# Editing a minibinder against a TfoX domain protein

The target was a TfoX N-terminal domain-containing protein from Bacteroidota.

Target sequence: MTLAETRFHEIAAQLPEAVKGKMFGALCLKAPNGKAALMVWHGFMIFKLDKPALNETLSLDGAQLFTPMEGRPMNGWVQLDASHADRWESLAGEAFAYVRTLEK

Starting binder sequence: QEELSEEEELRIVSEAREFFIEMLDEPEEEVEKFVLSQDLDEESRKKYDGSFFRRLRIYKRYLEAKNQ

Predicted complex (target, then binder):
Amino acid sequence: MTLAETRFHEIAAQLPEAVKGKMFGALCLKAPNGKAALMVWHGFMIFKLDKPALNETLSLDGAQLFTPMEGRPMNGWVQLDASHADRWESLAGEAFAYVRTLEK
Amino acid sequence: QEELSEEEELRIVSEAREFFIEMLDEPEEEVEKFVLSQDLDEESRKKYDGSFFRRLRIYKRYLEAKNQ
Repeated sequence: MTLAETRFHEIAAQLPEAVKGKMFGALCLKAPNGKAALMVWHGFMIFKLDKPALNETLSLDGAQLFTPMEGRPMNGWVQLDASHADRWESLAGEAFAYVRTLEK
Repeated sequence: QEELSEEEELRIVSEAREFFIEMLDEPEEEVEKFVLSQDLDEESRKKYDGSFFRRLRIYKRYLEAKNQ
């Protein structure tokens, strides 16, 4: 089990009302409204953030928009590898809080 | 040649549908149009993450059969 997978389960246990699931075979956490807040992807985490938090997070070394198709970034989703694992818990909380404000 | 079971195929399709609805933030109809528009031959594989490509091909094939 990767560090990201281990930390995913720890984070899920710490967030009230978080719902574990899978998207595209990857672990994800959803808010009660059904919106996805984060996913584990190939050993890194990706987070859905509002624009100010997204831009701030993108300033971190090695952070980038999640881009599973060449040239087509997924707007609003930032990926961070394990070099930033110390930030994953706080970002998960921010992402979870943000997506709860979104309508389905 | 080995075939996916119907249950495995439907699980992969369900996960892919949810992924694109969430990641593209678009209605299911627009997601289906997007997926059907993708060129997913082997020459196109390098434009995609590998696990993404495989599951996207399975989802596209499902949609093509559904629209028959």

Every structure and binding outcome described here came from computation, and none was measured in an experiment.

## Helix 4 and the loop before it

The first variant combined two binder edits, tyrosine 48 to methionine in a loop and arginine 55 to tyrosine in helix 4, and the model said that together they strengthened the interface. Met48 lay against target Met69, as Tyr48 had. Arg55 had touched only target Phe24, whereas Tyr55 also reached target Trp41 and hydrogen-bonded to the backbone of target Met23 and Phe24. Binder Glu15 gained a hydrogen bond to the same stretch. This variant alone could not apportion the credit, and both edits were carried forward.

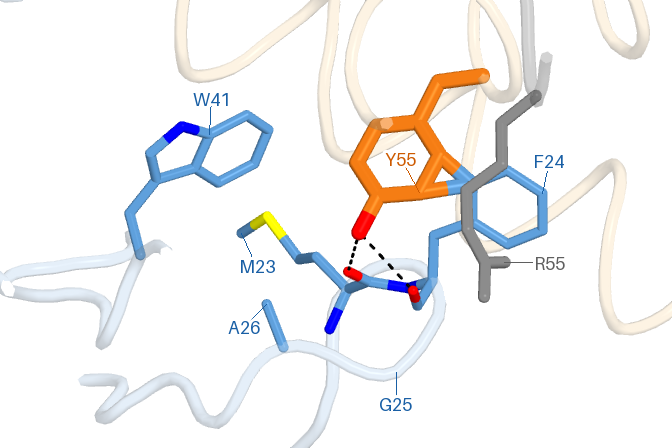
Arginine 55 to tyrosine, with the old side chain in gray, the new one in orange and target residues, including Met23, Phe24 and Trp41, in blue. Here and below, any dashes link polar atoms that lie close in one sampled model; the discussion ignores those that don't recur across predictions.

Next came tyrosine 55 to arginine, which was predicted to worsen binding. Arginine still leaned on target Phe24, but gave up target Trp41 and the hydrogen bonds to the target backbone. Because binder Met48 stayed in place, this reversal isolated the value of Tyr55, which probably lay in pairing a ring suited to aromatic neighbours with a hydroxyl able to reach the backbone. The current lead kept Tyr55.

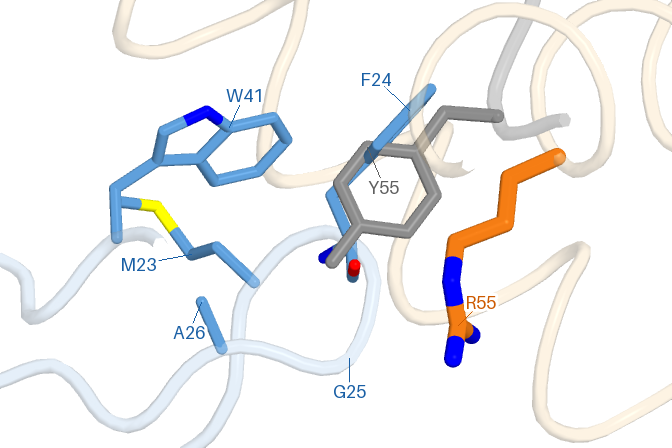
Tyrosine 55 to arginine, beside target Met23, Phe24, Gly25 and Trp41.

## Along helices 1 and 2

The isoleucine 12 to methionine variant, in helix 1, was set against the current lead, and its predicted binding was indistinguishable. Ile12 had rested on target Phe24, while Met12 found no lasting partner. Either that contact mattered little, or a new one between binder Phe20 and the same ring made up for it. Ile12 stayed.

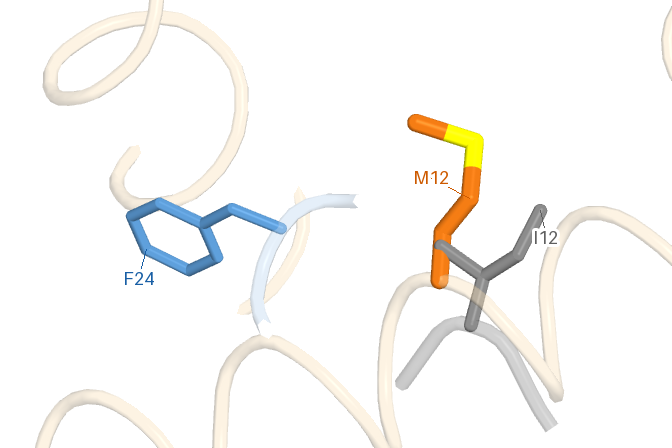
Isoleucine 12 to methionine, shown with target Phe24.

The model suggested that changing phenylalanine 19 to serine, in helix 1, left affinity higher than before. Phe19 had pressed against target Met23, Met39 and Trp41. Ser19 kept only the first of these, but met target Phe24 and hydrogen-bonded to its backbone, while binder Phe20 and Met23 settled against that residue too. A small polar side chain may have let the helix sit closer while satisfying a backbone group, which a phenyl ring could not do. This variant became the current lead.

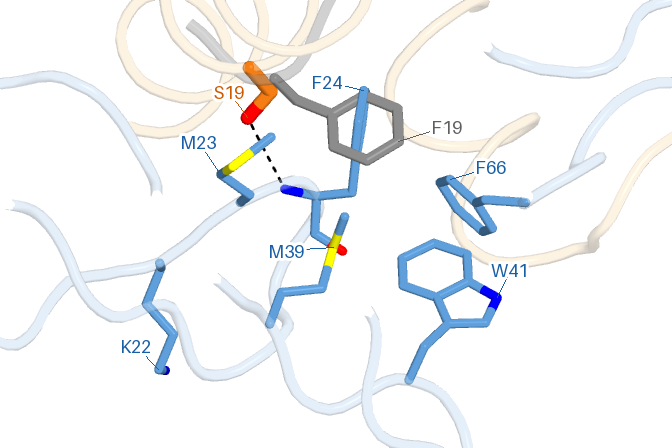
Phenylalanine 19 to serine, among target Met23, Phe24, Met39 and Trp41.

Benchmarked against the current lead, the glutamate 15 to leucine variant ranked lower for predicted binding. From helix 1, Glu15 had lain along target Lys22 and hydrogen-bonded to the backbone of target Phe24 and Gly25. Leucine preserved the lysine contact, but its side chain could not accept hydrogen bonds, which was the likely cost. Glu15 was retained.

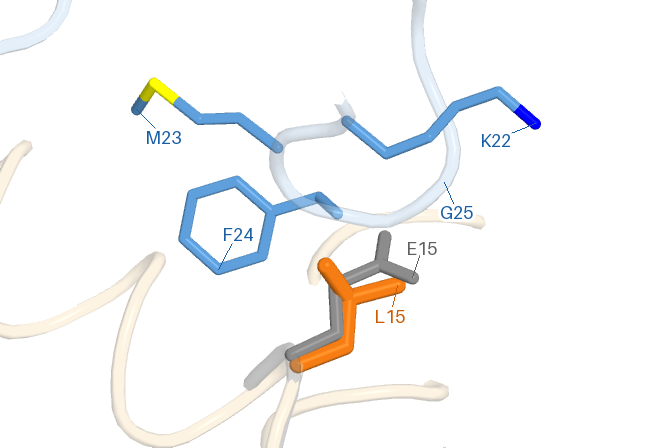
Glutamate 15 to leucine, next to target Lys22, Phe24 and Gly25.

With phenylalanine 34 changed to tyrosine in helix 2, the binder was expected to bind about as avidly as the current lead. Phe34 had sat against target Met69 and Arg72, whereas Tyr34 only grazed these and target Met74. Binder Met23 meanwhile picked up target Trp77. A looser fit at position 34 therefore seemed tolerable, but the edit was not adopted.

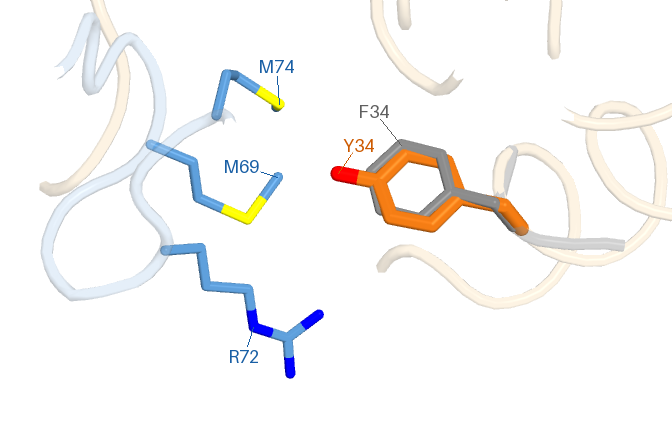
Phenylalanine 34 to tyrosine, near target Met69, Arg72 and Met74.

## The end of helix 1 and the stretch from helix 3 to helix 4

Another variant paired leucine 24 to arginine in helix 1 with tyrosine 55 to leucine in helix 4, and the model said the pair greatly weakened the interface. Arg24 lost leucine's hold on target Met74 without a stable replacement. Leu55 still touched target Phe24, but lacked the hydrogen bond that Tyr55 by then made to the backbone of target Gly25. The salt bridge from binder Asp25 to target Lys48 also disappeared. Losing Tyr55 had hurt before and plausibly did so again, although the two edits' shares could not be separated. Neither was kept.

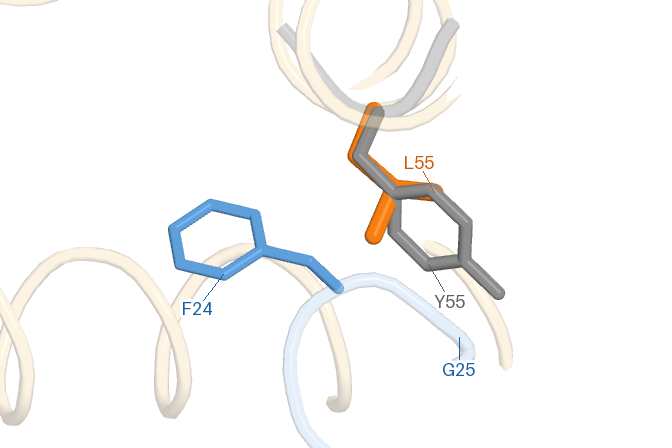
Tyrosine 55 to leucine, beside target Phe24 and Gly25.

Then came lysine 47 to leucine, in helix 3, which was predicted to leave binding much as it was. Both residues lay against target Glu70 and formed a hydrogen bond with it from main chain to main chain. Such a bond needs no particular side chain, which probably explained why the positive charge was dispensable even beside a glutamate. Lys47 remained.

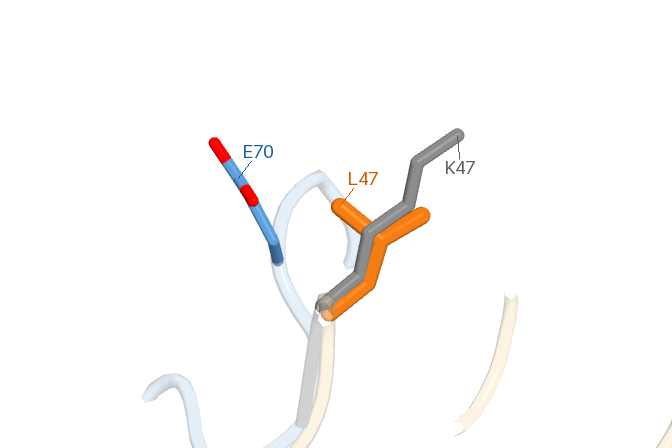
Lysine 47 to leucine, shown with target Glu70.

The aspartate 49 to proline variant, in the loop before helix 4, was compared with the current lead, and its computed binding was inferior. Asp49 had hydrogen-bonded to target Trp41 and His42 and, through its own backbone, to the backbone of target Pro68. Proline kept only nonpolar contact with target Trp41 and Pro68. It has neither a polar side chain nor a backbone NH, so it probably could not secure the loop in the same way. Farther off, binder Glu22 lost its hydrogen bond to target Ala36. The edit was dropped.

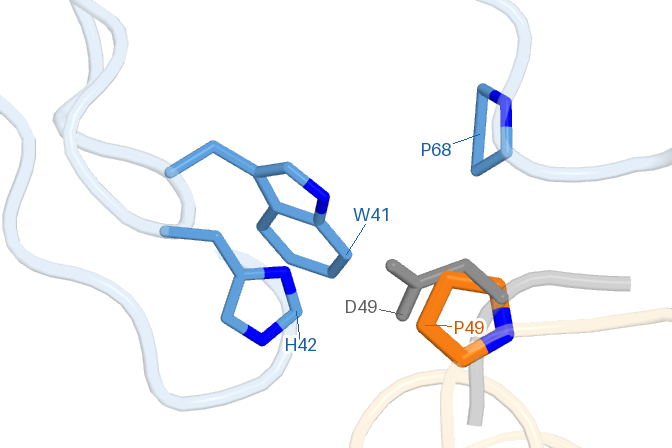
Aspartate 49 to proline, with target Trp41, His42 and Pro68.

The model suggested that aspartate 49 to leucine left affinity far lower than before. The binder could not be placed reliably on the target, so there were no new contacts to interpret. Leucine resembles aspartate in shape but lacks its carboxylate, and together with the proline result this pointed to a need for polar bonding at this position. Asp49 stayed.

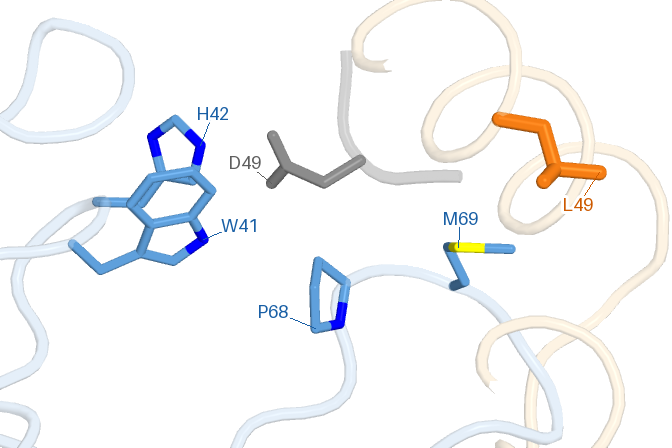
Aspartate 49 to leucine, with the variant laid onto the earlier design's pose near target Trp41, His42, Pro68 and Met69.

Benchmarked against the current lead, the methionine 48 to valine variant ranked about equally for predicted binding. Valine touched target Met69, as methionine and tyrosine had, suggesting that this loop position could reach its partner with side chains of quite different sizes. Elsewhere, binder Met23 gained contact and a main-chain hydrogen bond with target Trp77, while binder Asp49 lost its bond to target Trp41. Met48 was retained.

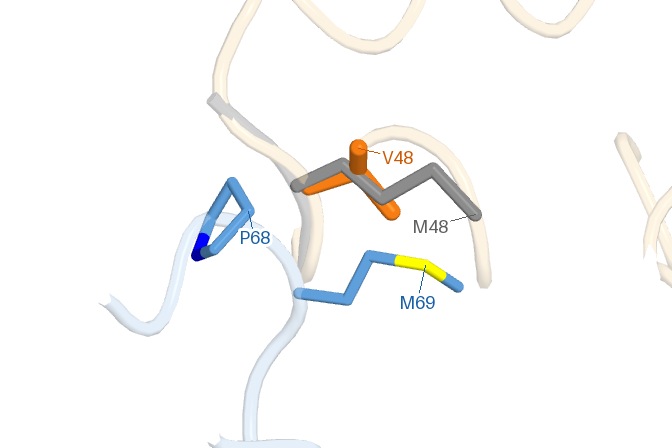
Methionine 48 to valine, beside target Pro68 and Met69.

## The contact faces of helices 1 and 4

With its methionine 23 changed to leucine in helix 1, the binder was expected to bind more avidly than the current lead. The methionine had nestled among target Phe24, Phe66 and Met74. Leu23 kept these neighbours and added target Trp77, to which its backbone also hydrogen-bonded. Similar contacts with that tryptophan had appeared in the Val48 variant without a net gain, so they may not have been the whole explanation. The branched, less flexible leucine perhaps also fitted this hydrophobic pocket better. This variant became the current lead.

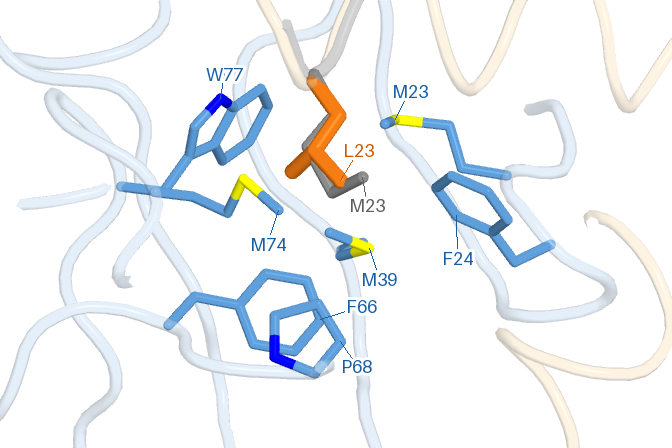
Binder methionine 23 to leucine, among target Phe24, Phe66, Met74 and Trp77.

The model said that serine 51 to threonine, in helix 4, left the strength of the interface essentially intact. Ser51 had only skimmed target Phe24, Trp41 and His42, while threonine, with its extra methyl group, rested on the tryptophan. The added contact was apparently too small to matter, and Ser51 stayed.

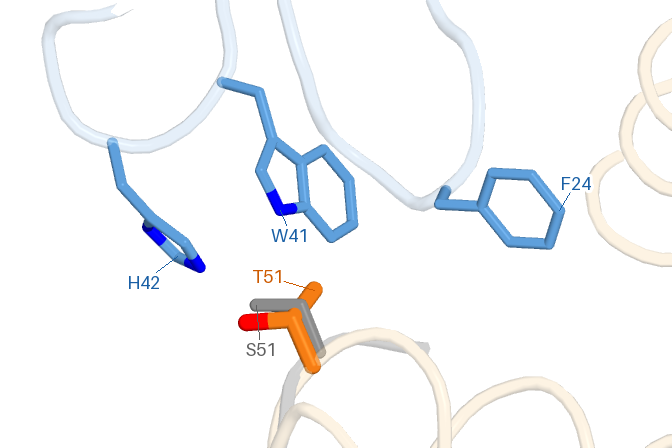
Serine 51 to threonine, near target Phe24, Trp41 and His42.

Next was leucine 24 to methionine, in helix 1, which was predicted to leave binding about the same. Leu24 had leaned on target Met74, whereas Met24 merely brushed target Arg72. The leucine's contact thus seemed to contribute little, though this did not show whether a charged residue would be tolerated there. The current lead kept Leu24.

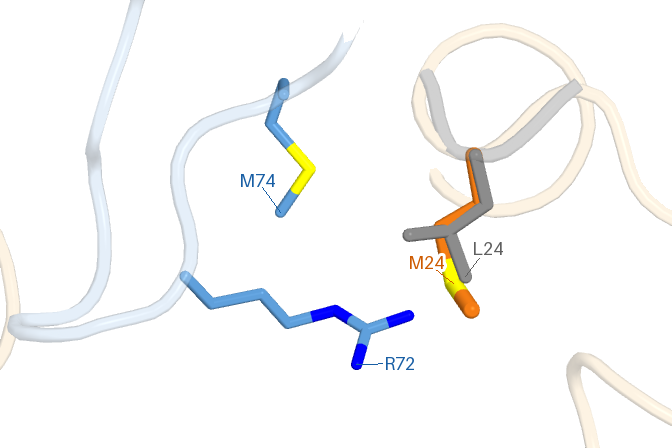
Leucine 24 to methionine, shown with target Arg72 and Met74.

The leucine 23 to tyrosine variant was set against the current lead, and its modelled binding was inferior. Tyr23 kept target Phe24 and Met74 but left target Phe66 and Trp77, reaching instead to target Pro68 and hydrogen-bonding to the backbone of target Arg72. Its binder neighbours Glu22 and Leu24 lost contacts, and binder Asp25 lost its salt bridge to target Lys48. The ring was probably too large for leucine's pocket, and the new hydrogen bond did not appear to repay the disturbance. Leu23 remained.

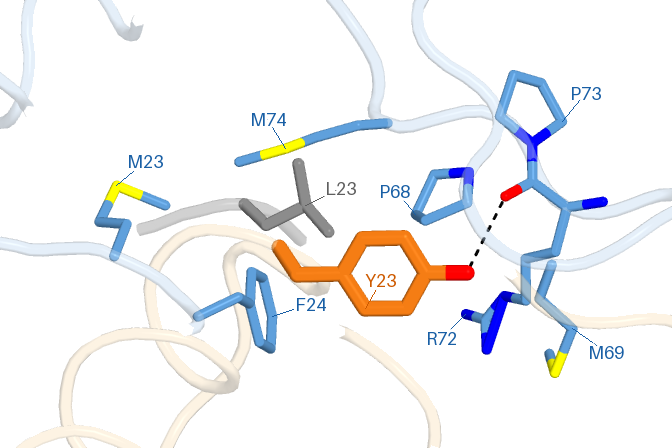
Leucine 23 to tyrosine, among target Phe24, Pro68, Arg72 and Met74.

The model suggested that glutamate 15 to aspartate left affinity about where it was. The shorter side chain touched target Phe24 in place of target Lys22, yet preserved the hydrogen bonds to the backbone of target Phe24 and Gly25. Leucine had done the opposite, keeping the lysine and losing the bonds, so the carboxylate appeared to matter more than chain length. Glu15 was left in place.

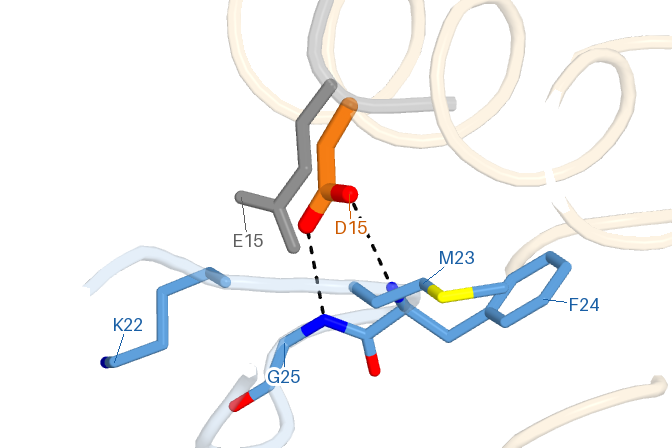
Glutamate 15 to aspartate, next to target Lys22, Phe24 and Gly25.

Benchmarked against the current lead, the leucine 23 to tryptophan variant ranked far lower for predicted binding. Like tyrosine, Trp23 held on to target Phe24 and Met74 but lost target Phe66 and Trp77, and it spread toward target Met69 and Arg72. The binder's Asp25 salt bridge broke again, and binder Phe52 parted from target Trp41. A heavier penalty for a larger ring supported the idea of a pocket with limited room. The edit was not kept.

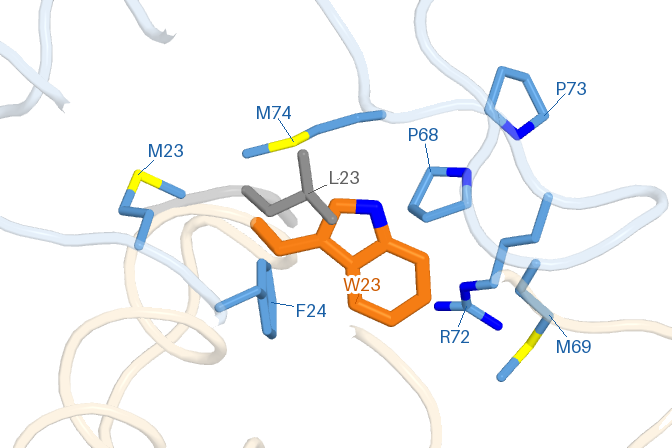
Leucine 23 to tryptophan, among target Phe24, Met69, Arg72 and Met74.

## The whole interface

The best design overall carried tyrosine 48 to methionine, arginine 55 to tyrosine, phenylalanine 19 to serine and methionine 23 to leucine. It was predicted to bind far better than the starting binder, and its interface was modelled with confidence.

Final binder sequence: QEELSEEEELRIVSEARESFIELLDEPEEEVEKFVLSQDLDEESRKKMDGSFFRYLRIYKRYLEAKNQ

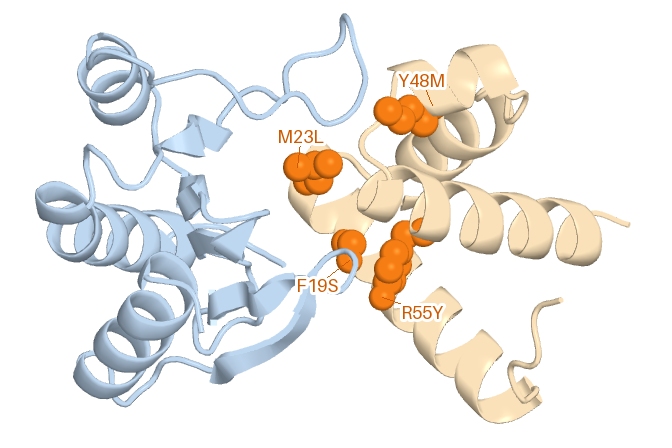
The whole final complex, with the target in pale blue, the binder in pale orange and the side chains that differ from the start as orange spheres.

The predictions favored a binder that surrounded target Phe24 and offered hydrogen bonds to the backbone there and at target Gly25. On the binder, this meant a carboxylate of either length at position 15, a small polar serine at 19 and tyrosine at 55. They also favored a medium-sized aliphatic residue, leucine, at 23 for the pocket lined by target Phe24, Phe66, Met74 and Trp77, and aspartate at 49 facing target Trp41, His42 and Pro68.

Binder Phe20 and Phe52 added hydrophobic contact, while binder Glu18, Glu22 and Asp25 paired with target Lys30, Lys35 and Lys48, respectively, although no edit tested these residues. Binder positions 12, 24, 34, 47, 48 and 51 each accepted a substitution with little predicted effect. The choices to avoid, according to the predictions, were bulky aromatic rings at 23, nonpolar replacements for the acids at 15 and 49, and a return to phenylalanine at 19 or arginine at 55.